Researcher: The target is a thioredoxin-like fold domain-containing protein from Alphaproteobacteria: MKQTSKNTPLITRRAFVGAGAASAAFSILPTGALHADDMLENALSPRVIGNADAPIHVAEYYSMTCGHCADFHNNTYPKVKAKLIDEGIVRFELRPFPLDGLALRAHALVRAVPETKFFPLVKMLLAKQPVWARAADPVAELQKMARLAGIGTDEFNGIMQNRPLLEGIVNQRQKGIDQWRISSTPSFVVNDDSVLAGNMSYEEFAEALSAYGA

The starting binder is a nanobody: QVQLVESGGALVQPGGSLRLSCAASGFTSDILYMRWYRQAPGKEREWVAAIYSYTGSKTYEDSVKGRFTISRDDARNTVYLQMNSLKPEDTAVYYCAANLWDDRGGLILDENYQHWGQGTQVTVSS

Predicted complex (target, then binder):
């Protein structure tokens, strides 16, 4: 019995010459597969703010659960943004350096959102770090913060279990260790040349960058 | 409970090749990644290569890139380090290490919290 060993393409392929504009060959790739790969690649791509032509590039290795990182972002970064980034002097990049599994989850959350929401979400989480990072159930508090940013329960849970994203972030931490010997947060790589370790005031930050023409 | 057993260390001449194996057993949770480290006499232990469990992504320290290849055989729970074009400075005890996935955030990237094997000696005589 041949059942319809008719997966014979006859019927189907011939009938679909209608999509046979030459450009139809273009659509043989499944959109979902390309979309998923693009989303992961984007989530692991650099997170940079400021003018692409800025003469100084500063890359900060930071952890979402590090108190000194929250201090820098709450008390120093506003002046760095206003006086250096917005003035076109510094192009500023954030690189993940999770110190613990909670930080790893927070890094995944901020990187899984659309890129335009990355910096605002990081700002909110670091401003409220004591509220969520020291809570009795920090992941539940992180989820409440995610809801404020428009991230529903199913999306949040999917991010928390996205092993490829989480592995990619751990790999970026390892690259910081291997290439720059990062051992604490915050740490700042300037122009792919030198590393400034530790929290600092705006005046200290600007002074350190003066060697590069700031 | 987690046991890592390295093998394959030997004496070889410069330019030679070796393949190290790390057999892993006793897992109580998922492995996040496995790494090879090495320690030459009088020097600190240094990272050599890593492989991540979900993605299969591989990373290498600069001095071994292009000469060493890390790989994994899931059926045998074994990680390999293929070492080609060996040099006297590759002489060291080679260690296999693993970090396990911990849903509660016990991901500890500090080498003091990794599971370690006993090591296997590689000697490249000039």
């Amino acid at each position: 019995m041949k059942q319809t060993s008719k997966n014979t393409p006859l019927i189907t392929r011939r009938a679909f010459v209608g999509a046979g504009a030459a450009s139809a060959a273009f659509s043989i790739l499944p959109t979902g597969a390309l979309h998923a790969d693009d989303m992961l690649e984007n989530a692991l791509s650099p997170r940079v703010i400021g003018n692409a032509d800025a003469p100084i590039h500063v890359a900060e290795y930071y952890s979402m659960t590090c108190g000194h990182c929250a201090d820098f972002h709450n008390n120093t970064y506003p002046k760095v943004k206003a006086k250096l980034i917005d003035e076109g002097i510094v192009r500023f990049e954030l690189r993940p350096f999770p110190l613990d599994g909670l930080a790893l989850r927070a890094h995944a959350l901020v990187r899984a959102v659309p890129e335009t929401k990355f910096f605002p979400l990081v700002k909110m989480l670091l401003a409220k770090q004591p509220v969520w990072a020291r809570a009795a159930d920090p992941v539940a508090e992180l989820q409440k913060m995610a809801r404020l940013a428009g991230i529903g329960t199913d999306e949040f849970n999917g991010i928390m279990q996205n092993r490829p994203l989480l592995e990619g972030i751990v790999n970026q931490r390892q690259k910081g260790i291997d290439q720059w010997r990062i051992s604490s947060t915050p740490s700042f790589v300037v122009n792919d040349d030198s590393v400034l370790a530790g929290n600092m005031s705006y005046e200290e930050f600007a002074e350190a960058l003066s060697a590069y023409g700031a | 409970q987690v046991q890592l057993v390295e093998s394959g260390g030997a004496l070889v001449q410069p330019g030679g090749s070796l393949r190290l194996s790390c057999a892993a057993s006793g897992f109580t949770s998922d492995i996040l990644y496995m790494r090879w480290y090495r320690q030459a006499p009088g020097k600190e232990r240094e990272w050599v290569a890593a492989i991540y469990s979900y993605t299969g992504s591989k990373t290498y320290e600069d001095s071994v890139k292009g000469r060493f290849t890390i790989s994994r055989d899931d059926a045998r729970n074994t990680v390999y380090l293929q070492m080609n074009s060996l040099k006297p400075e590759d002489t060291a005890v080679y260690y296999c290490a693993a970090n396990l996935w911990d849903d509660r955030g016990g991901l500890i990237l500090d080498e003091n919290y990794q599971h370690w094997g006993q090591g296997t000696q590689v000697t490249v005589s000039s």

How does it sit?

Modeller: Numbering each chain sequentially, binder Tyr52, Tyr54 and Thr55 in CDR2 gather around Glu167 on a target helix. In CDR1, Asp30 forms a salt bridge with target Arg163, Tyr33 rests on target Val170, and Arg35 hydrogen-bonds to target Gln174. Trp101 in CDR3 covers target Arg163 and Leu166, while framework Trp47 meets target Asp178. All structures and binding effects here are a prediction model's presumably sensible guesses, not measurements.

Researcher: What does the mutation Thr55→Ser do?

Modeller: Thr55 leans on target Pro164 and hydrogen-bonds to target Glu167. With serine, predicted affinity falls, and the binder has no reliable placement. Serine keeps the hydroxyl, so threonine's methyl probably matters for packing or loop shape.

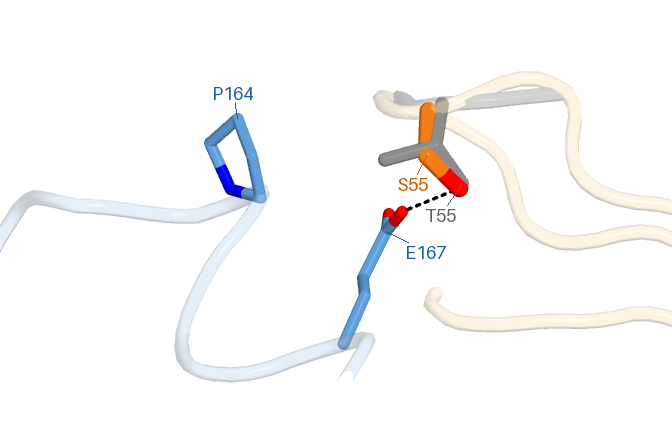
Thr55→Ser, with the old side chain gray, the new one orange, and target Pro164 and Glu167 blue. Dashes in these pictures mark polar contacts in a single prediction; some don't hold up in repeat predictions, and the text doesn't count them.

Researcher: And Tyr52→Leu + Leu109→Asp, again from the start?

Modeller: Tyr52 lies against target Glu167, Val170 and Asn171, and Leu109 in CDR3 against target Val170 and Arg173. The pair is less likely to bind, by the model. Its pose is uncertain. Either mutation could cost packing, and this step cannot separate them.

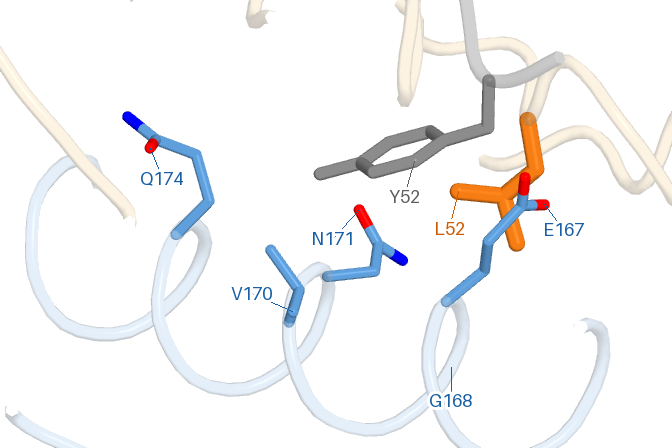
Tyr52→Leu beside target Glu167, Val170, Asn171 and Gln174.

Researcher: What about Ser57→Thr?

Modeller: Ser57 in CDR2 has no stable contact with the target. Predicted affinity rises, making this the running best. Threonine finds no partner either, and binder Leu32 comes off target Glu167, so the contacts leave the gain unexplained.

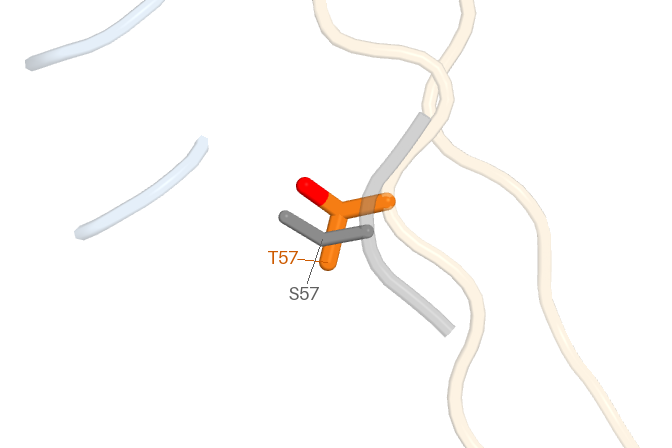
Ser57→Thr, with no target residue close enough to draw.

Researcher: Suppose Lys58→Ile is added.

Modeller: This CDR2 neighbour also lacks a lasting contact. Predicted affinity holds about level, so lysine stays. Isoleucine likewise fails to engage the target, which may be why losing the charge matters little.

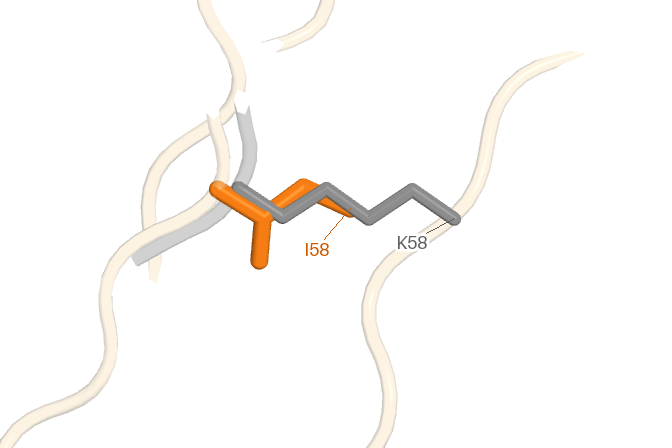
Lys58→Ile, with no target residue in range.

Researcher: How does Asn112→Asp fare?

Modeller: Asn112 in CDR3 has no consistent target partner. The variant is about as likely to bind, by the model, and is not kept. Aspartate gains no partner, though binder Leu107 now touches target Gly101.

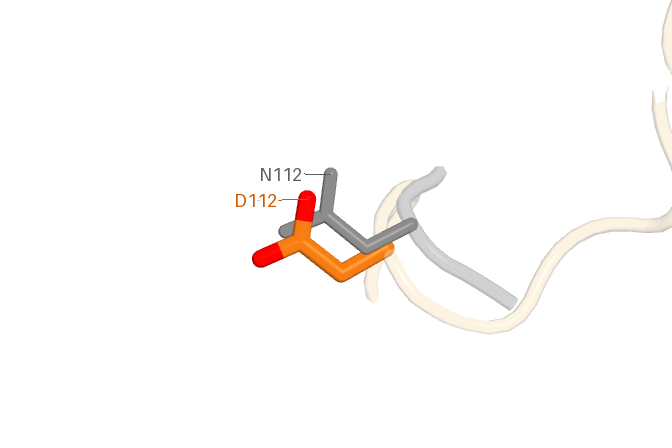
Asn112→Asp, with no target residue near enough to show.

Researcher: And Tyr54→Ala?

Modeller: Tyr54 rests on target Arg163 and Pro164, with a backbone hydrogen bond to target Glu167. Predicted affinity is essentially unchanged, and the running best stands. Alanine keeps that bond and touches target Arg163 and Glu167, while binder Asp30 adds packing against that arginine. The ring seems dispensable.

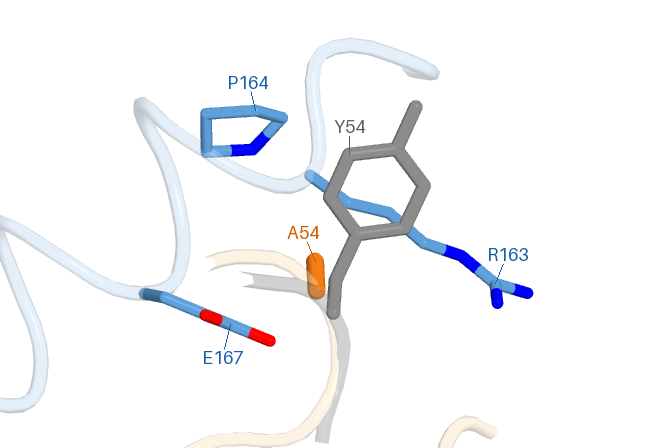
Tyr54→Ala beside target Arg163, Pro164 and Glu167.

Researcher: What happens with Thr55→Asp?

Modeller: This replaces the threonine touching target Pro164 and bonding to target Glu167. Predicted affinity falls sharply, and no dependable pose emerges. Aspartate, like serine, lacks the methyl, and it probably also repels the glutamate.

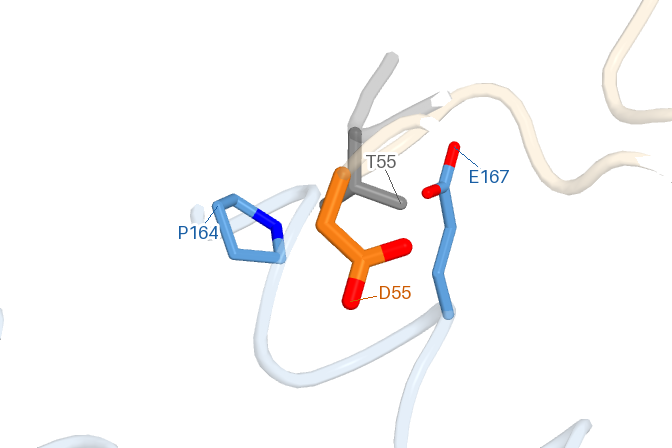
Thr55→Asp laid onto the earlier pose, with target Pro164 and Glu167.

Researcher: And Tyr52→Leu by itself?

Modeller: The tyrosine spans target Glu167, Val170 and Asn171. Without it, the design is far less likely to bind, by the model, and cannot be placed with confidence. Leucine presumably cannot replace a broad, flat ring against the helix.

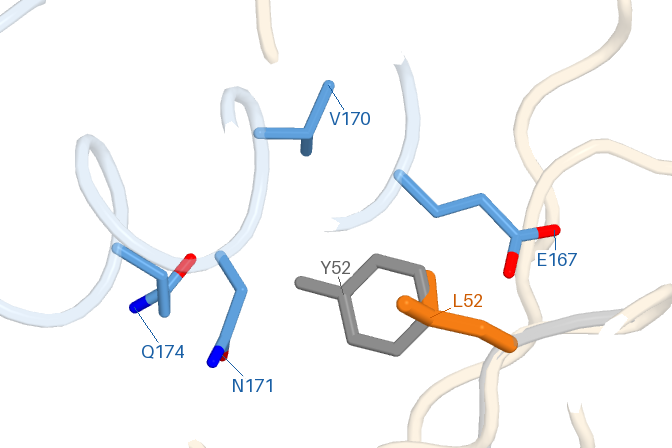
Tyr52→Leu laid onto the earlier pose, with target Glu167, Val170, Asn171 and Gln174.

Researcher: What of Ser53→Arg + Thr55→Phe?

Modeller: Ser53 in CDR2 only grazes target Glu167, while Thr55 holds that residue and target Pro164. Predicted affinity drops steeply, leaving no trustworthy pose. Phenylalanine may be too bulky for threonine's place, but arginine could share the blame.

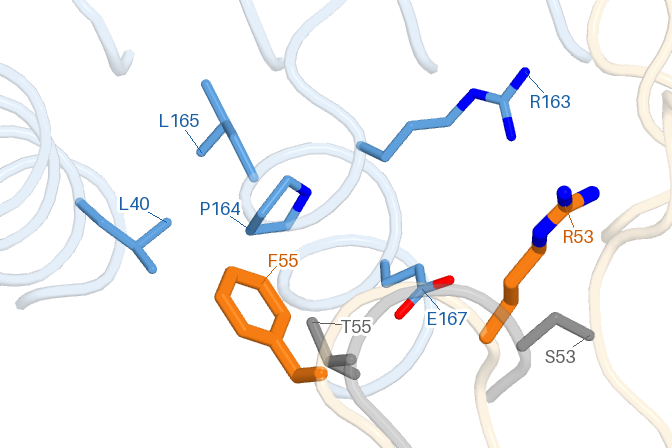
Ser53→Arg + Thr55→Phe laid onto the earlier pose, near target Arg163, Pro164 and Glu167.

Researcher: How about Tyr54→Glu + Glu111→Met?

Modeller: Tyr54 contacts target Arg163, Pro164 and Glu167, whereas Glu111 in CDR3 has no firm contact. This design is more likely to bind, by the model, and becomes the running best.

The pose shifts. Glu54 keeps tyrosine's partners, and Met111 nestles between target loop residues Pro98, Leu99 and Asp100 and target helix residues Val170 and Arg173. Binder Arg35 gains a salt bridge to target Asp178, while binder Gly105 and Asn112 hydrogen-bond to target Arg105 and Arg173, respectively. Binder Tyr52 and Leu109 lose some packing. Flexible, nonpolar methionine plausibly fills a groove, and glutamate may suit target Arg163's positive charge, but neither can be credited alone.

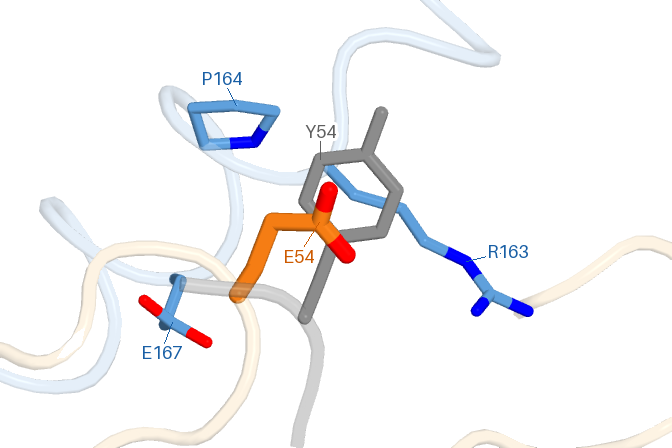
Tyr54→Glu beside target Arg163, Pro164 and Glu167.

Researcher: From there, what does Ser53→Phe do?

Modeller: Ser53 now has a backbone hydrogen bond to target Glu167. Predicted affinity rises, and the mutation is carried forward. The bond persists, binder Thr55 gains packing against that glutamate, and binder Gly105 loses its bond to target Arg105. The ring adds no target contact of its own, so it may help by shaping CDR2.

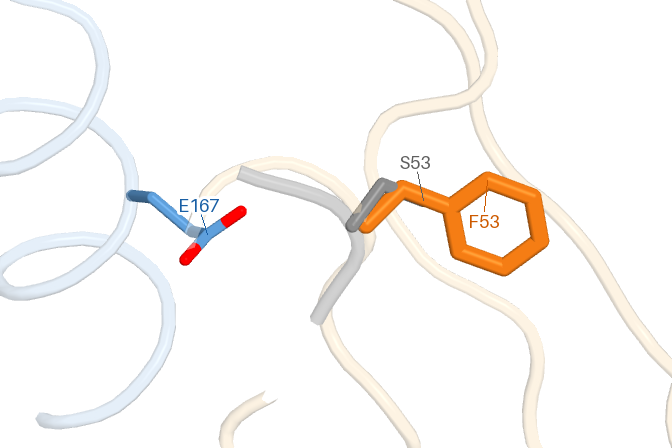
Ser53→Phe beside target Glu167.

Researcher: And Tyr52→Phe?

Modeller: Tyr52 currently sits against target Glu167 and Asn171. Removing its hydroxyl makes the design less likely to bind, by the model. Phenylalanine keeps both partners and adds target Val170, but the pose moves and binder Arg35 loses its hold on target Gln174 and Asp178. The hydroxyl, missing from leucine too, may help orient the binder.

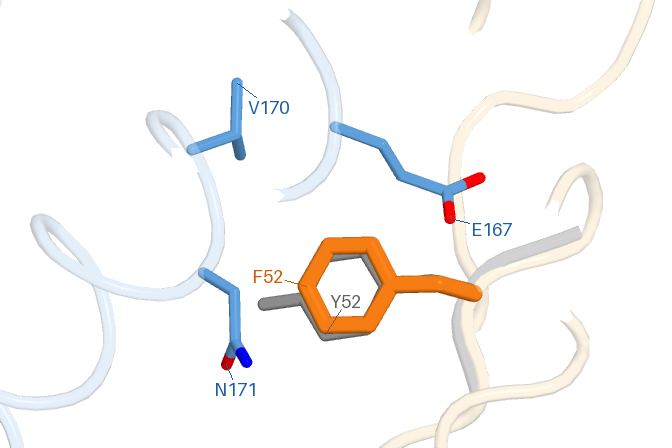
Tyr52→Phe with target Glu167, Val170 and Asn171, the old binder laid onto the new pose.

Researcher: What comes of Asn99→Arg?

Modeller: Asn99 in CDR3 makes no sustained target contact. Predicted affinity goes up, giving a new running best. Arginine makes none either, but binder Tyr52 gains a hydrogen bond to target Asn171 and binder Leu107 meets target Leu102, while binder Asp30 loses packing against target Arg163. The benefit is probably indirect.

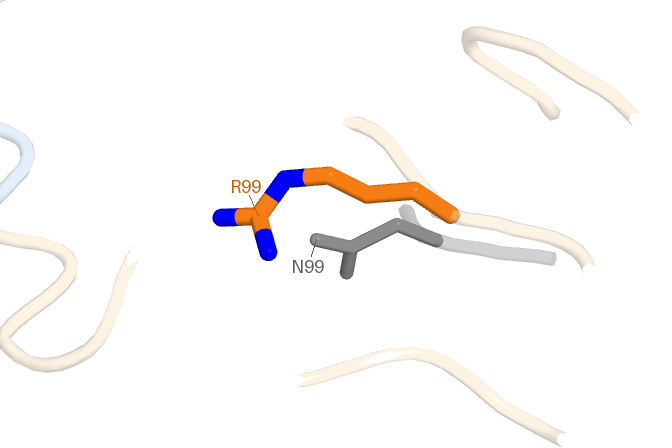
Asn99→Arg, with no target residue within drawing distance.

Researcher: And Leu32→Phe?

Modeller: Leu32 in CDR1 touches target Val170. The larger residue lowers predicted affinity. It also reaches target Glu167, but binder Arg35 trades its salt bridge for a hydrogen bond to target Gln174, and binder Tyr52 and Met111 lose hydrogen bonds. The extra bulk may nudge these polar contacts out of line.

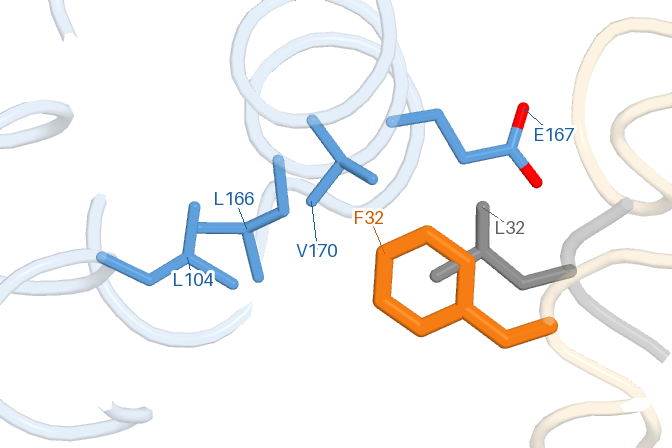
Leu32→Phe among target Leu104, Leu166, Glu167 and Val170.

Researcher: What about Arg35→Lys + Asn112→Leu?

Modeller: Arg35 lies along target Gln174 and pairs with target Asp178, while Asn112 hydrogen-bonds to target Arg173. By the model, this variant is much less likely to bind. In a shifted pose, lysine merely brushes target Gln174 and leucine has no stable partner. Binder Met111 slips from target Pro98 and Leu99 and picks up target Leu104. Lysine's shorter reach and leucine's nonpolar side chain could both contribute.

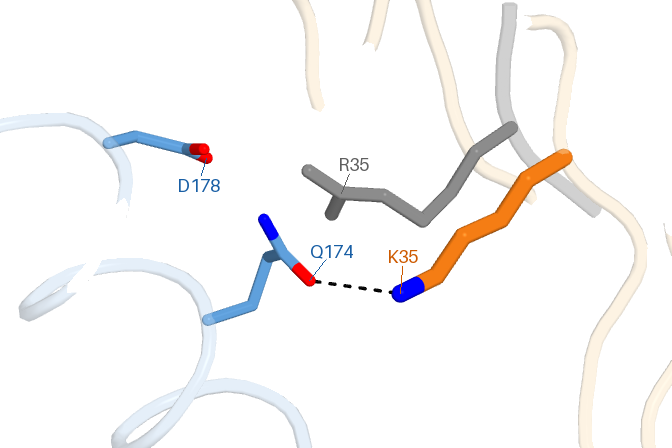
Arg35→Lys beside target Gln174 and Asp178.

Researcher: And Gly106→Ser?

Modeller: Gly106 in CDR3 just skims target Arg105. Predicted affinity hardly moves, so glycine stays. Serine makes no persistent contact, suggesting a peripheral position.

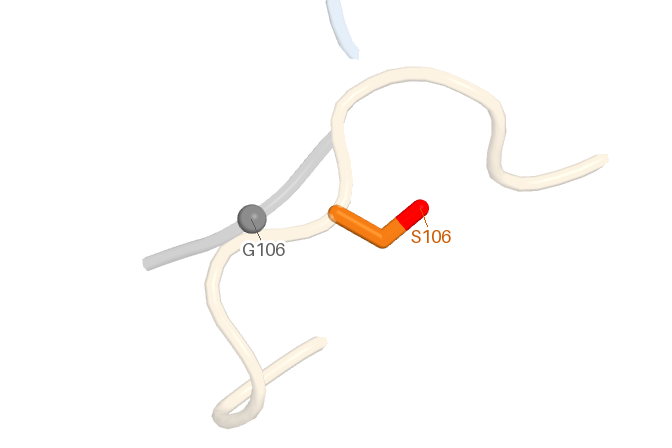
Gly106→Ser, with no target residue close enough to appear.

Researcher: Which design is best overall?

Modeller: The one carrying Ser53→Phe + Tyr54→Glu + Ser57→Thr + Asn99→Arg + Glu111→Met. Its predicted affinity is far above the start's, and its interface is confidently modelled. Its sequence is: QVQLVESGGALVQPGGSLRLSCAASGFTSDILYMRWYRQAPGKEREWVAAIYFETGTKTYEDSVKGRFTISRDDARNTVYLQMNSLKPEDTAVYYCAARLWDDRGGLILDMNYQHWGQGTQVTVSS

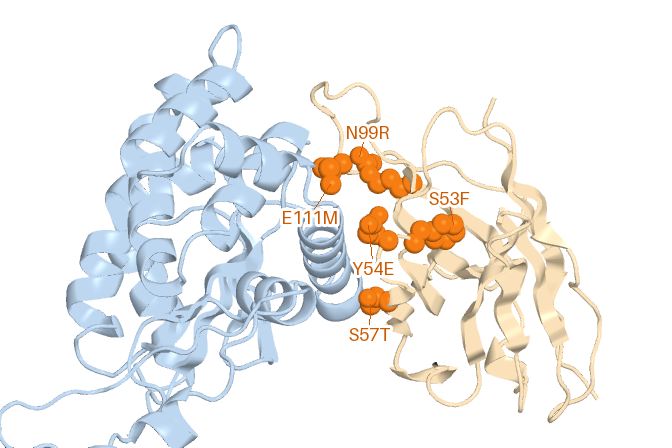
The final complex, with the target pale blue, the binder pale orange and side chains that differ from the start as orange spheres.

Researcher: So what does this target want from a binder?

Modeller: The predictions favor a close fit along its helix, with tyrosine at binder position 52 against target Glu167 and Asn171, and small, branched, polar threonine at 55 against target Pro164 and Glu167. Binder position 54 is more tolerant, keeping its backbone bond with varied side chains.

They also favor binder Arg35 reaching target Asp178, polar Asn112 bonding to target Arg173, and nonpolar Met111 between the target's loop and helix, though that support comes from paired mutations. Binder Phe53, Thr57 and Arg99 appear to help indirectly. Binder Asp30, Tyr33, Trp47 and Trp101 supply charge and aromatic packing, but are untested.

The predictions argue against replacing binder Thr55, especially with an acid, removing Tyr52's ring or hydroxyl, enlarging Leu32 to phenylalanine, or giving up Arg35 and Asn112 together.